The target is enterobactin synthase component D from Aeromonas diversa. The site on it combines helices, strands and loops, with aromatic and aliphatic side chains set among charged ones.

The target sequence: MALDLGVWGHRVCFDPARFGPQAWGDAGLLLPEALSRAAPKRQGEFLAGRLAAHQALLEQGIAGHEVGIGADRAPVWPAGFEGSISHTVLGSVGVALCAVRPGSAGIGLDMEAWLDEGEALRLWPVIADEGEWGRLARSSLGEARALTLLFSAKESLFKALYPRVGRYFDFLDASCLCLREGEITLALKTPLSGSLPAGWHCTLRWRPLEGGVLTWLLL

The starting design, a minibinder of 69 residues: MEKIIEKYEVKKLDDGFYALRQVVRIGDKVRPTAAIELDEEELEKFIRENPGKVKESPPDEEVIVRYFD

Computed backbone of the complex, before any changes:
Amino acid sequence: MALDLGVWGHRVCFDPARFGPQAWGDAGLLLPEALSRAAPKRQGEFLAGRLAAHQALLEQGIAGHEVGIGADRAPVWPAGFEGSISHTVLGSVGVALCAVRPGSAGIGLDMEAWLDEGEALRLWPVIADEGEWGRLARSSLGEARALTLLFSAKESLFKALYPRVGRYFDFLDASCLCLREGEITLALKTPLSGSLPAGWHCTLRWRPLEGGVLTWLLL
Amino acid sequence: MEKIIEKYEVKKLDDGFYALRQVVRIGDKVRPTAAIELDEEELEKFIRENPGKVKESPPDEEVIVRYFD
Repeated sequence: MALDLGVWGHRVCFDPARFGPQAWGDAGLLLPEALSRAAPKRQGEFLAGRLAAHQALLEQGIAGHEVGIGADRAPVWPAGFEGSISHTVLGSVGVALCAVRPGSAGIGLDMEAWLDEGEALRLWPVIADEGEWGRLARSSLGEARALTLLFSAKESLFKALYPRVGRYFDFLDASCLCLREGEITLALKTPLSGSLPAGWHCTLRWRPLEGGVLTWLLL
Repeated sequence: MEKIIEKYEVKKLDDGFYALRQVVRIGDKVRPTAAIELDEEELEKFIRENPGKVKESPPDEEVIVRYFD
């Protein structure tokens, strides 16, 4: 899946109702001890994500790197590389996606299943400010899908900026300035670091999937 | 209006992990924030490093956990 010139998303599909180590068999992937007590579904999602990451790293000519779990559960990439992993369930299909590239400018990607109207009404205050929510109601996507897109975009932003920020920041630390077909522009409402002042903005890409949305940010 | 980060709240999840979030106060309102996921060891370490600053979430509050994958 092409995300940009020379940047590819590596996709793994899995059955979320059935988890078996045979599906990941000869890839050499190991479940970290930190996940040894997690529910089987959680273990399967992790391994699918790490399989997608393994494939992405092989395309970059990197074999044998174990993508560990770092601070705040962020993946640990090889020196000189950055990447992002996402997994979700779209309909009845588990999907994991990973992209990896040289550099440290920032990369984030995220997939989300469409929220229904009830979910959107319960969740919007955590994801959006009142101004954003009012504008999402006017979107041609409809408010539930527009909120799903905004949520995913803010997840992609968080993943892309976290290595530069080094700490948790929240959905409402950013606000949507503009939403267009295939693009969404977010701006910071608060300074996150010396190089990321309030008003700093970026434009993320997005596309609909069957049952959800994919967002990504390549800074 | 003054923005104050006072404390942290934790909620036990149904998969054996915990959701930890900041409590942010803006004037007289407490704004919900997204949570991060911790296991029991990580939570115990966080509590030791932040004495007196971690409390249980109210039982009826919904929590969004922010994940990297």

All structures and binding changes here come from a model's prediction of each variant's interface, not from measurement. Each mutant is made from the best design so far, the incumbent, and compared with it. Substituted residues always belong to the binder.

The first mutant has valine in place of Ala35 and leucine in place of Asp39. Ala35 hydrogen-bonds through its backbone to target Tyr168, while the loop residue Asp39 only grazes target Arg73. By the model, this mutant is less likely to bind. It has no reliable pose, so contacts cannot tell us which substitution is responsible.

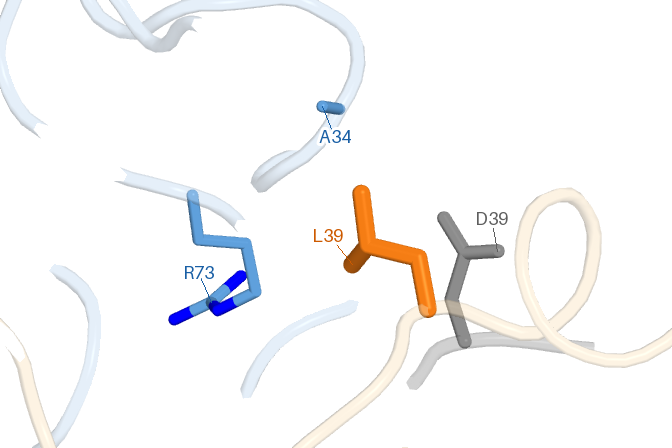
Leucine in place of Asp39 near target Ala34 and Arg73, with the old side chain gray, the new one orange and target residues blue. Here and below, any dashes link polar atoms that lie close in one sampled model; the description keeps to bonds found in a majority of the models.

Next come methionine in place of Ala35, the strand partner of target Tyr168, and aspartate in place of Phe68, whose ring lies against target Asp72, Arg73, Ala74, Phe158, Lys159 and Tyr162. The model finds binding less likely and cannot place the binder with confidence. A carboxylate may suit that partly aromatic pocket poorly, but the methionine could also contribute.

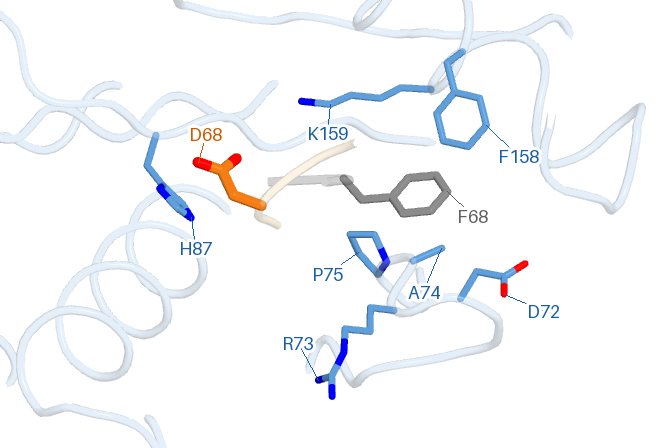
Aspartate in place of Phe68, laid onto the earlier pose, near target Asp72, Arg73, Phe158 and Lys159.

Asparagine in place of Pro32 is paired with methionine in place of Arg66. Pro32 brushes target Val126 and Asp170. Arg66 forms a salt bridge with target Glu155, rests on Phe158 and hydrogen-bonds to the backbone of Phe169. This pair is predicted to be less likely to bind, and its placement is uncertain. Methionine cannot make arginine's polar links, which may be part of the cost.

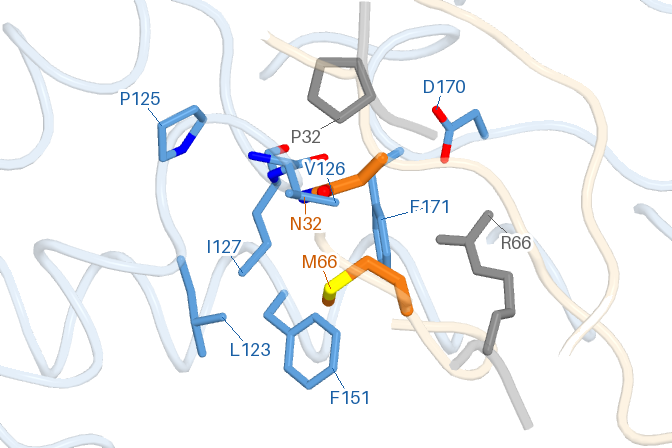
Methionine in place of Arg66 and asparagine in place of Pro32, laid onto the earlier pose, near target Val126, Asp170 and Phe171.

Another mutant carries asparagine in place of Asp15, glutamate in place of Arg66 and alanine in place of Phe68. Asp15 has no steady partner, whereas Arg66 pairs with target Glu155 and, like Phe68, touches target Phe158. The model rates it about as likely to bind, and the incumbent stays.

The pose shifts, and all three new residues touch the target only lightly. Binder Tyr67 now leans on target Lys159 and hydrogen-bonds to its backbone, while binder Asp14 approaches the like charge of target Asp72. The rearrangement may compensate for the lost contacts, a reminder that even well-connected residues can sometimes be replaced.

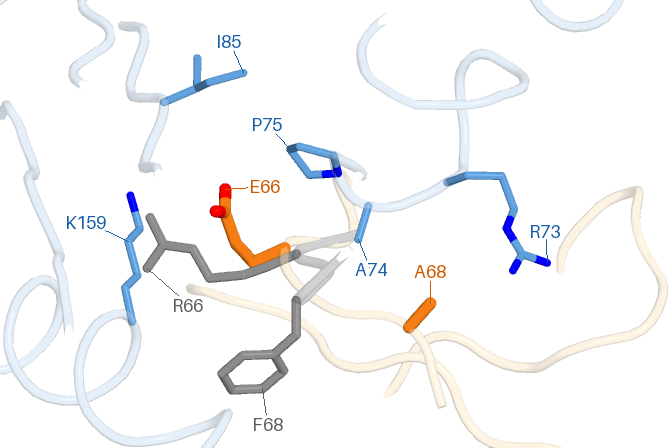
Alanine in place of Phe68 and glutamate in place of Arg66 near target Arg73, Ala74 and Lys159, with the old binder laid onto the new pose.

Now take arginine in place of Pro32, at the edge of target Val126 and Asp170, with proline in place of Arg66, the partner of target Glu155. Binding becomes far less likely by the model, and no dependable pose emerges. Proline lacks a backbone amide hydrogen, so it may distort the strand as well as remove arginine's contacts.

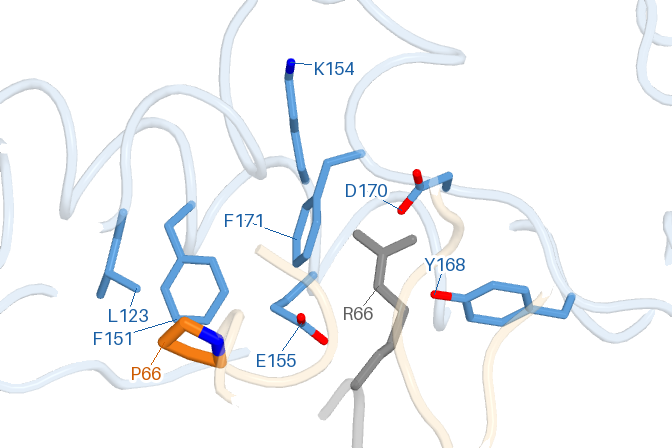
Proline in place of Arg66, laid onto the earlier pose, near target Lys154, Glu155 and Phe171.

The following mutant has glutamine in place of Glu37, isoleucine in place of Leu38 and leucine in place of Asp69. On the target, Glu37 forms salt bridges with Arg42 and Arg73, Leu38 skims Arg73, and Asp69 rests against Ile85 and His87. The predicted likelihood of binding is about unchanged, so none is kept.

In a shifted pose, Gln37 hydrogen-bonds to target Arg42, Ile38 still skims Arg73, and Leu69 reaches Ala74, Phe158, Lys159 and Tyr162. Binder Lys29 gains a salt bridge with target Glu130, and binder Arg31 a hydrogen bond to the backbone of target Pro125. Gains and losses plausibly cancel.

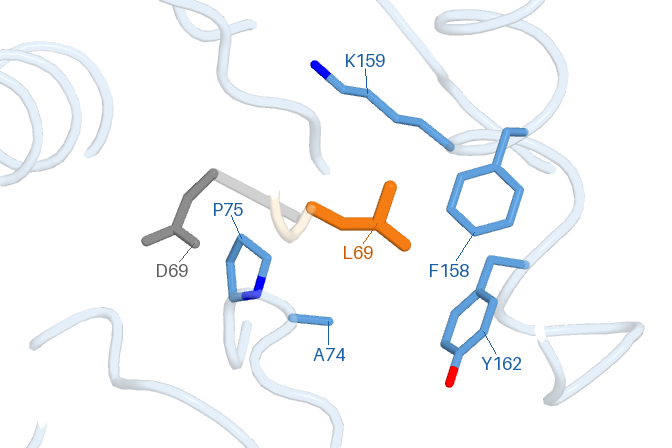
Leucine in place of Asp69 near target Ala74, Phe158, Lys159 and Tyr162, with the old binder laid onto the new pose.

Arginine in place of Ala35 and glutamate in place of Arg66 alter the residues linked to target Tyr168 and Glu155, respectively. The result is less likely to bind, by the model. The binder adopts a different pose, where Arg35 has no steady contact and Glu66 meets target Leu35 and pairs with target Arg42. A new salt bridge alone is thus weak evidence of progress.

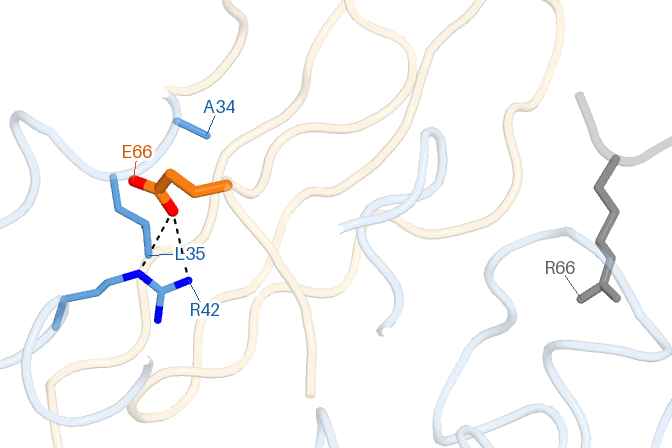
Glutamate in place of Arg66 near target Leu35 and Arg42, with the old binder laid onto the new pose.

Consider methionine in place of Ile36, tyrosine in place of Glu62 and histidine in place of Tyr67. Ile36 sits against target Tyr168, Glu62 forms a salt bridge with target Arg122, and Tyr67 grazes target Arg42 and Lys159. The model judges this mutant more likely to bind, and it becomes the incumbent with all three substitutions.

Met36 stays on target Tyr168, Tyr62 lies against Leu123, and His67 lightly touches Glu155 and Lys159. The pose shifts, and binder Asp15 gains packing and a salt bridge with target Arg42. The benefit may come partly from that repositioning, though no single substitution can be credited.

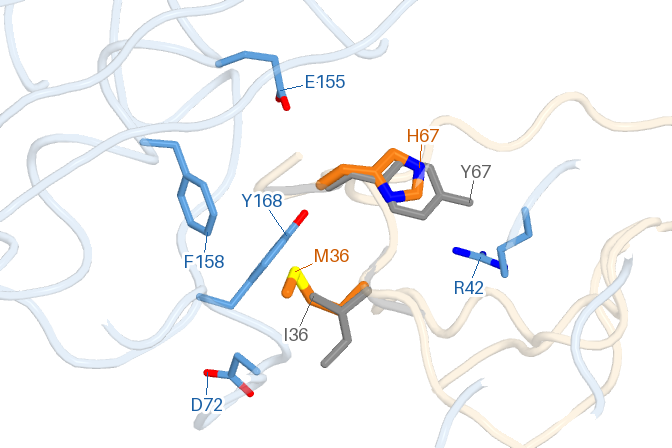
Methionine in place of Ile36 and histidine in place of Tyr67, near target Arg42, Glu155 and Tyr168.

This incumbent receives histidine in place of Lys3 and phenylalanine in place of Ile64. Lys3 pairs with target Asp173, and Ile64 occupies a hydrophobic patch of target Leu123, Val126, Ile127, Phe151 and Phe171. Binding is predicted to be less likely. His3 has no steady partner, and Phe64 loses Val126 and Ile127, although binder Met36 gains contact with target Asp72. Either the missing salt bridge or an awkward fit of the rigid ring could explain the decline.

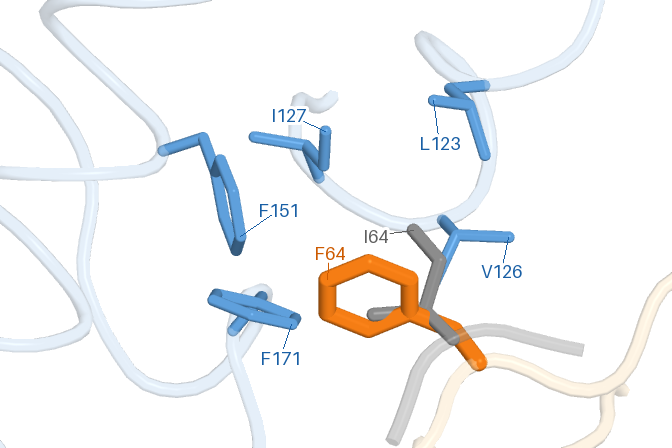
Phenylalanine in place of Ile64 among target Leu123, Val126, Ile127, Phe151 and Phe171.

Asparagine in place of Phe17 comes with tyrosine in place of Phe68. Phe17 covers target Leu35, Ala38 and Arg42, while Phe68 contacts target Asp72, Ala74, Pro75, Phe158, Lys159 and Tyr162. By the model, the mutant is less likely to bind. Asn17 merely brushes target Arg73, and Tyr68 loses Asp72 and Lys159. Reduced packing at either position is a plausible cause.

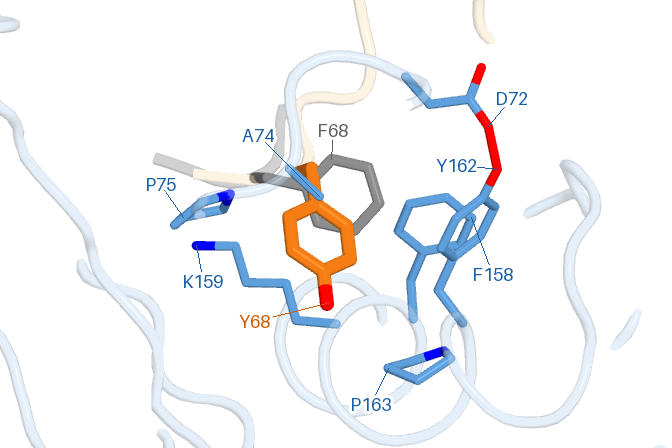
Tyrosine in place of Phe68 near target Ala74, Pro75, Phe158 and Tyr162.

The next mutant has isoleucine in place of Asp15, leucine in place of Arg31 and serine in place of Asp39. On the target, Asp15 pairs with Arg42, Arg31 pairs with Asp170 and rests on Leu172, and Asp39 grazes Arg73. The model considers it less likely to bind. The new residues only skim target Arg37, Leu172 and Arg73, respectively, and binder Phe68 loses target Lys159. Giving up two salt bridges for little nonpolar contact probably hurts.

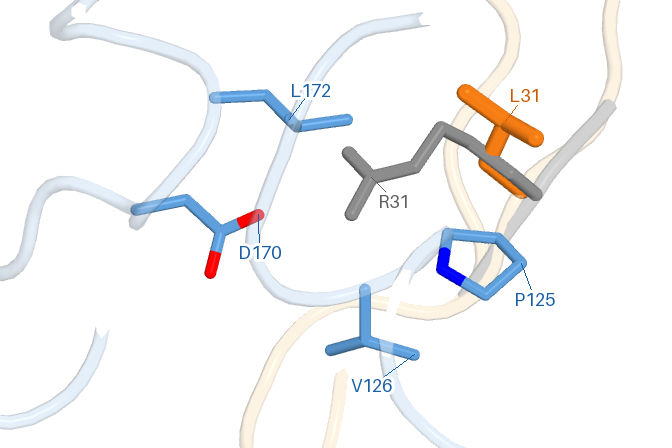
Leucine in place of Arg31 near target Pro125, Val126, Asp170 and Leu172.

Isoleucine in place of Phe68 and histidine in place of Asp69 change the binder's tail. Phe68 occupies the pocket around target Phe158, and Asp69 forms a salt bridge with target Arg50 beside Ile85 and His87. The modelled likelihood of binding falls. Ile68 keeps only target Asp72, Phe158 and Tyr162, while His69 rests on Pro75. Both thinner packing and the lost charge pair may matter.

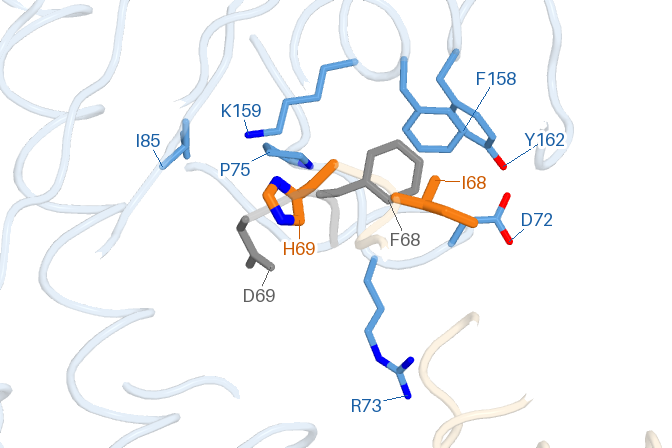
Isoleucine in place of Phe68 and histidine in place of Asp69 near target Pro75, Phe158 and Tyr162, with the old binder laid onto the new pose.

Tyrosine in place of Arg31 is combined with aspartate in place of Arg66. Arg31 engages target Asp170 and Leu172. Arg66 pairs with target Glu155, hydrogen-bonds to the backbones of Lys154 and Phe169, and lies against Phe158, Tyr168 and Phe171. This mutant is far less likely to bind, by the model, which offers no trustworthy pose. Removing two positive charges that face target acids, while adding a negative one, may spoil the electrostatic match.

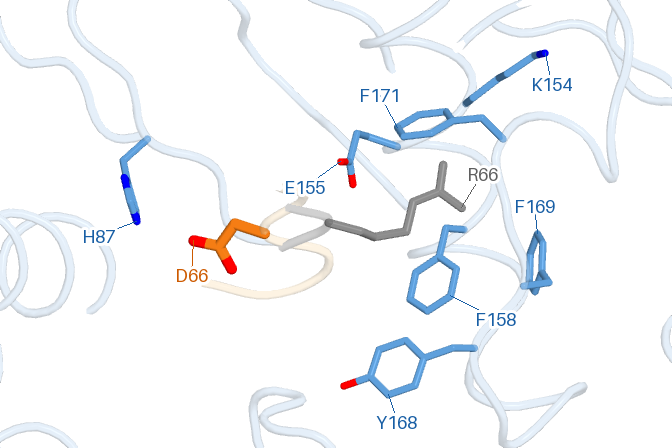
Aspartate in place of Arg66 near target Lys154, Glu155, Phe158 and Phe169.

Aspartate in place of Tyr62 accompanies leucine in place of Ile64. Tyr62 touches target Leu123, part of the hydrophobic patch that holds Ile64. The model makes binding more likely, and both substitutions pass into the incumbent. Asp62 lies against target Arg122 and forms a salt bridge with it, while Leu64 keeps all of isoleucine's partners. Binder Ala34 loses a backbone hydrogen bond to target Asp170. Restoring a charge pair while preserving aliphatic packing may outweigh that loss, though the two substitutions are not tested separately.

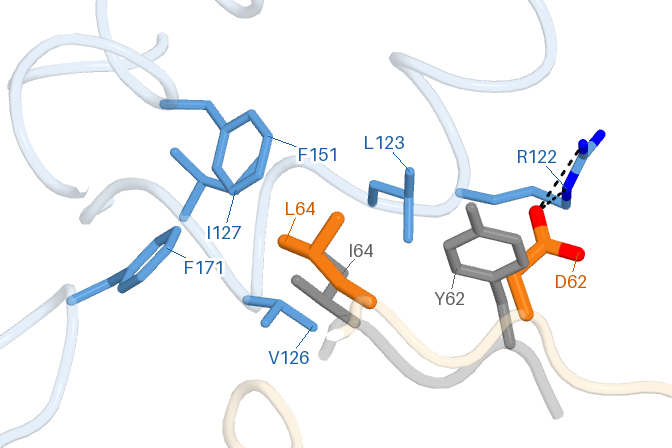
Leucine in place of Ile64 and aspartate in place of Tyr62, near target Arg122, Leu123, Val126 and Phe151.

Then come lysine in place of Pro32, which brushes target Val126, and isoleucine in place of Met36, which rests on target Tyr168. This mutant is predicted to be more likely to bind and becomes the incumbent. Both positions keep the same partners, so their own contacts do not explain the gain.

Elsewhere, binder Lys3 pairs with target Asp170, and binder Arg31 hydrogen-bonds to the backbone of target Val126. Binder Thr33, Ala34 and Asp39 lose their respective links to target Asp170, Tyr168 and Arg73. Removing proline may let its strand settle differently, but earlier mutants lacking Pro32 fare worse, and both also lack Arg66, so this remains a guess.

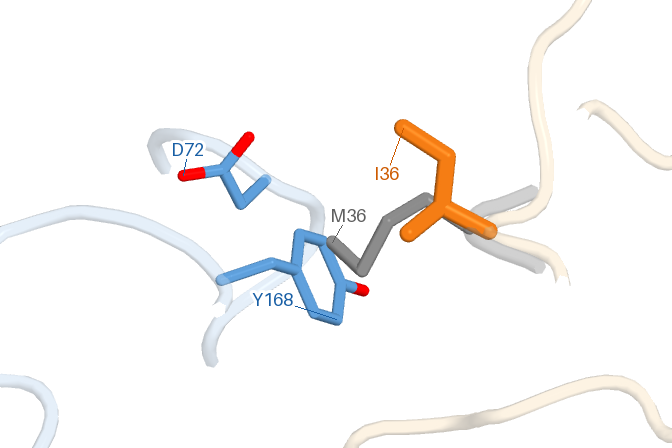
Isoleucine in place of Met36 near target Asp72 and Tyr168.

That mutant is the best overall and, by the model, far more likely to bind than the starting design. It carries lysine in place of Pro32, aspartate in place of Glu62, leucine in place of Ile64 and histidine in place of Tyr67, with position 36 back at isoleucine.

Its sequence: MEKIIEKYEVKKLDDGFYALRQVVRIGDKVRKTAAIELDEEELEKFIRENPGKVKESPPDEDVLVRHFD

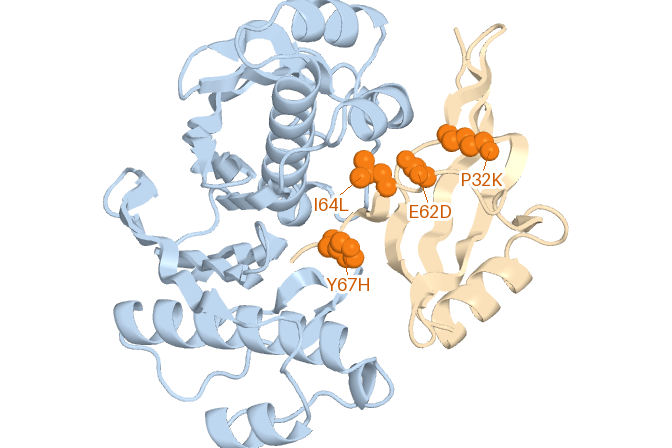
The whole final complex, with the target pale blue, the binder pale orange and side chains that differ from the start as orange spheres.

The predictions favor nonpolar packing surrounded by matched charges. Binder position 64 suits a branched aliphatic side chain against target Leu123, Val126, Ile127 and Phe151. Position 68 suits phenylalanine beside target Phe158 and Tyr162, while binder Phe17 covers target Ala38 and binder Ile36 meets target Tyr168. In this pose, arginines at binder positions 31 and 66 complement target Asp170 and Glu155, and aspartates at 15, 62 and 69 complement target Arg42, Arg122 and Arg50.

The predictions disfavor proline at binder position 66, losing both arginines together, an aromatic ring at 64, larger residues at 35 and, usually, replacing Phe68. Because every mutant combines substitutions, and one loses both Arg66 and Phe68 at no clear predicted cost, these are preferences to weigh alongside the pose of the whole binder.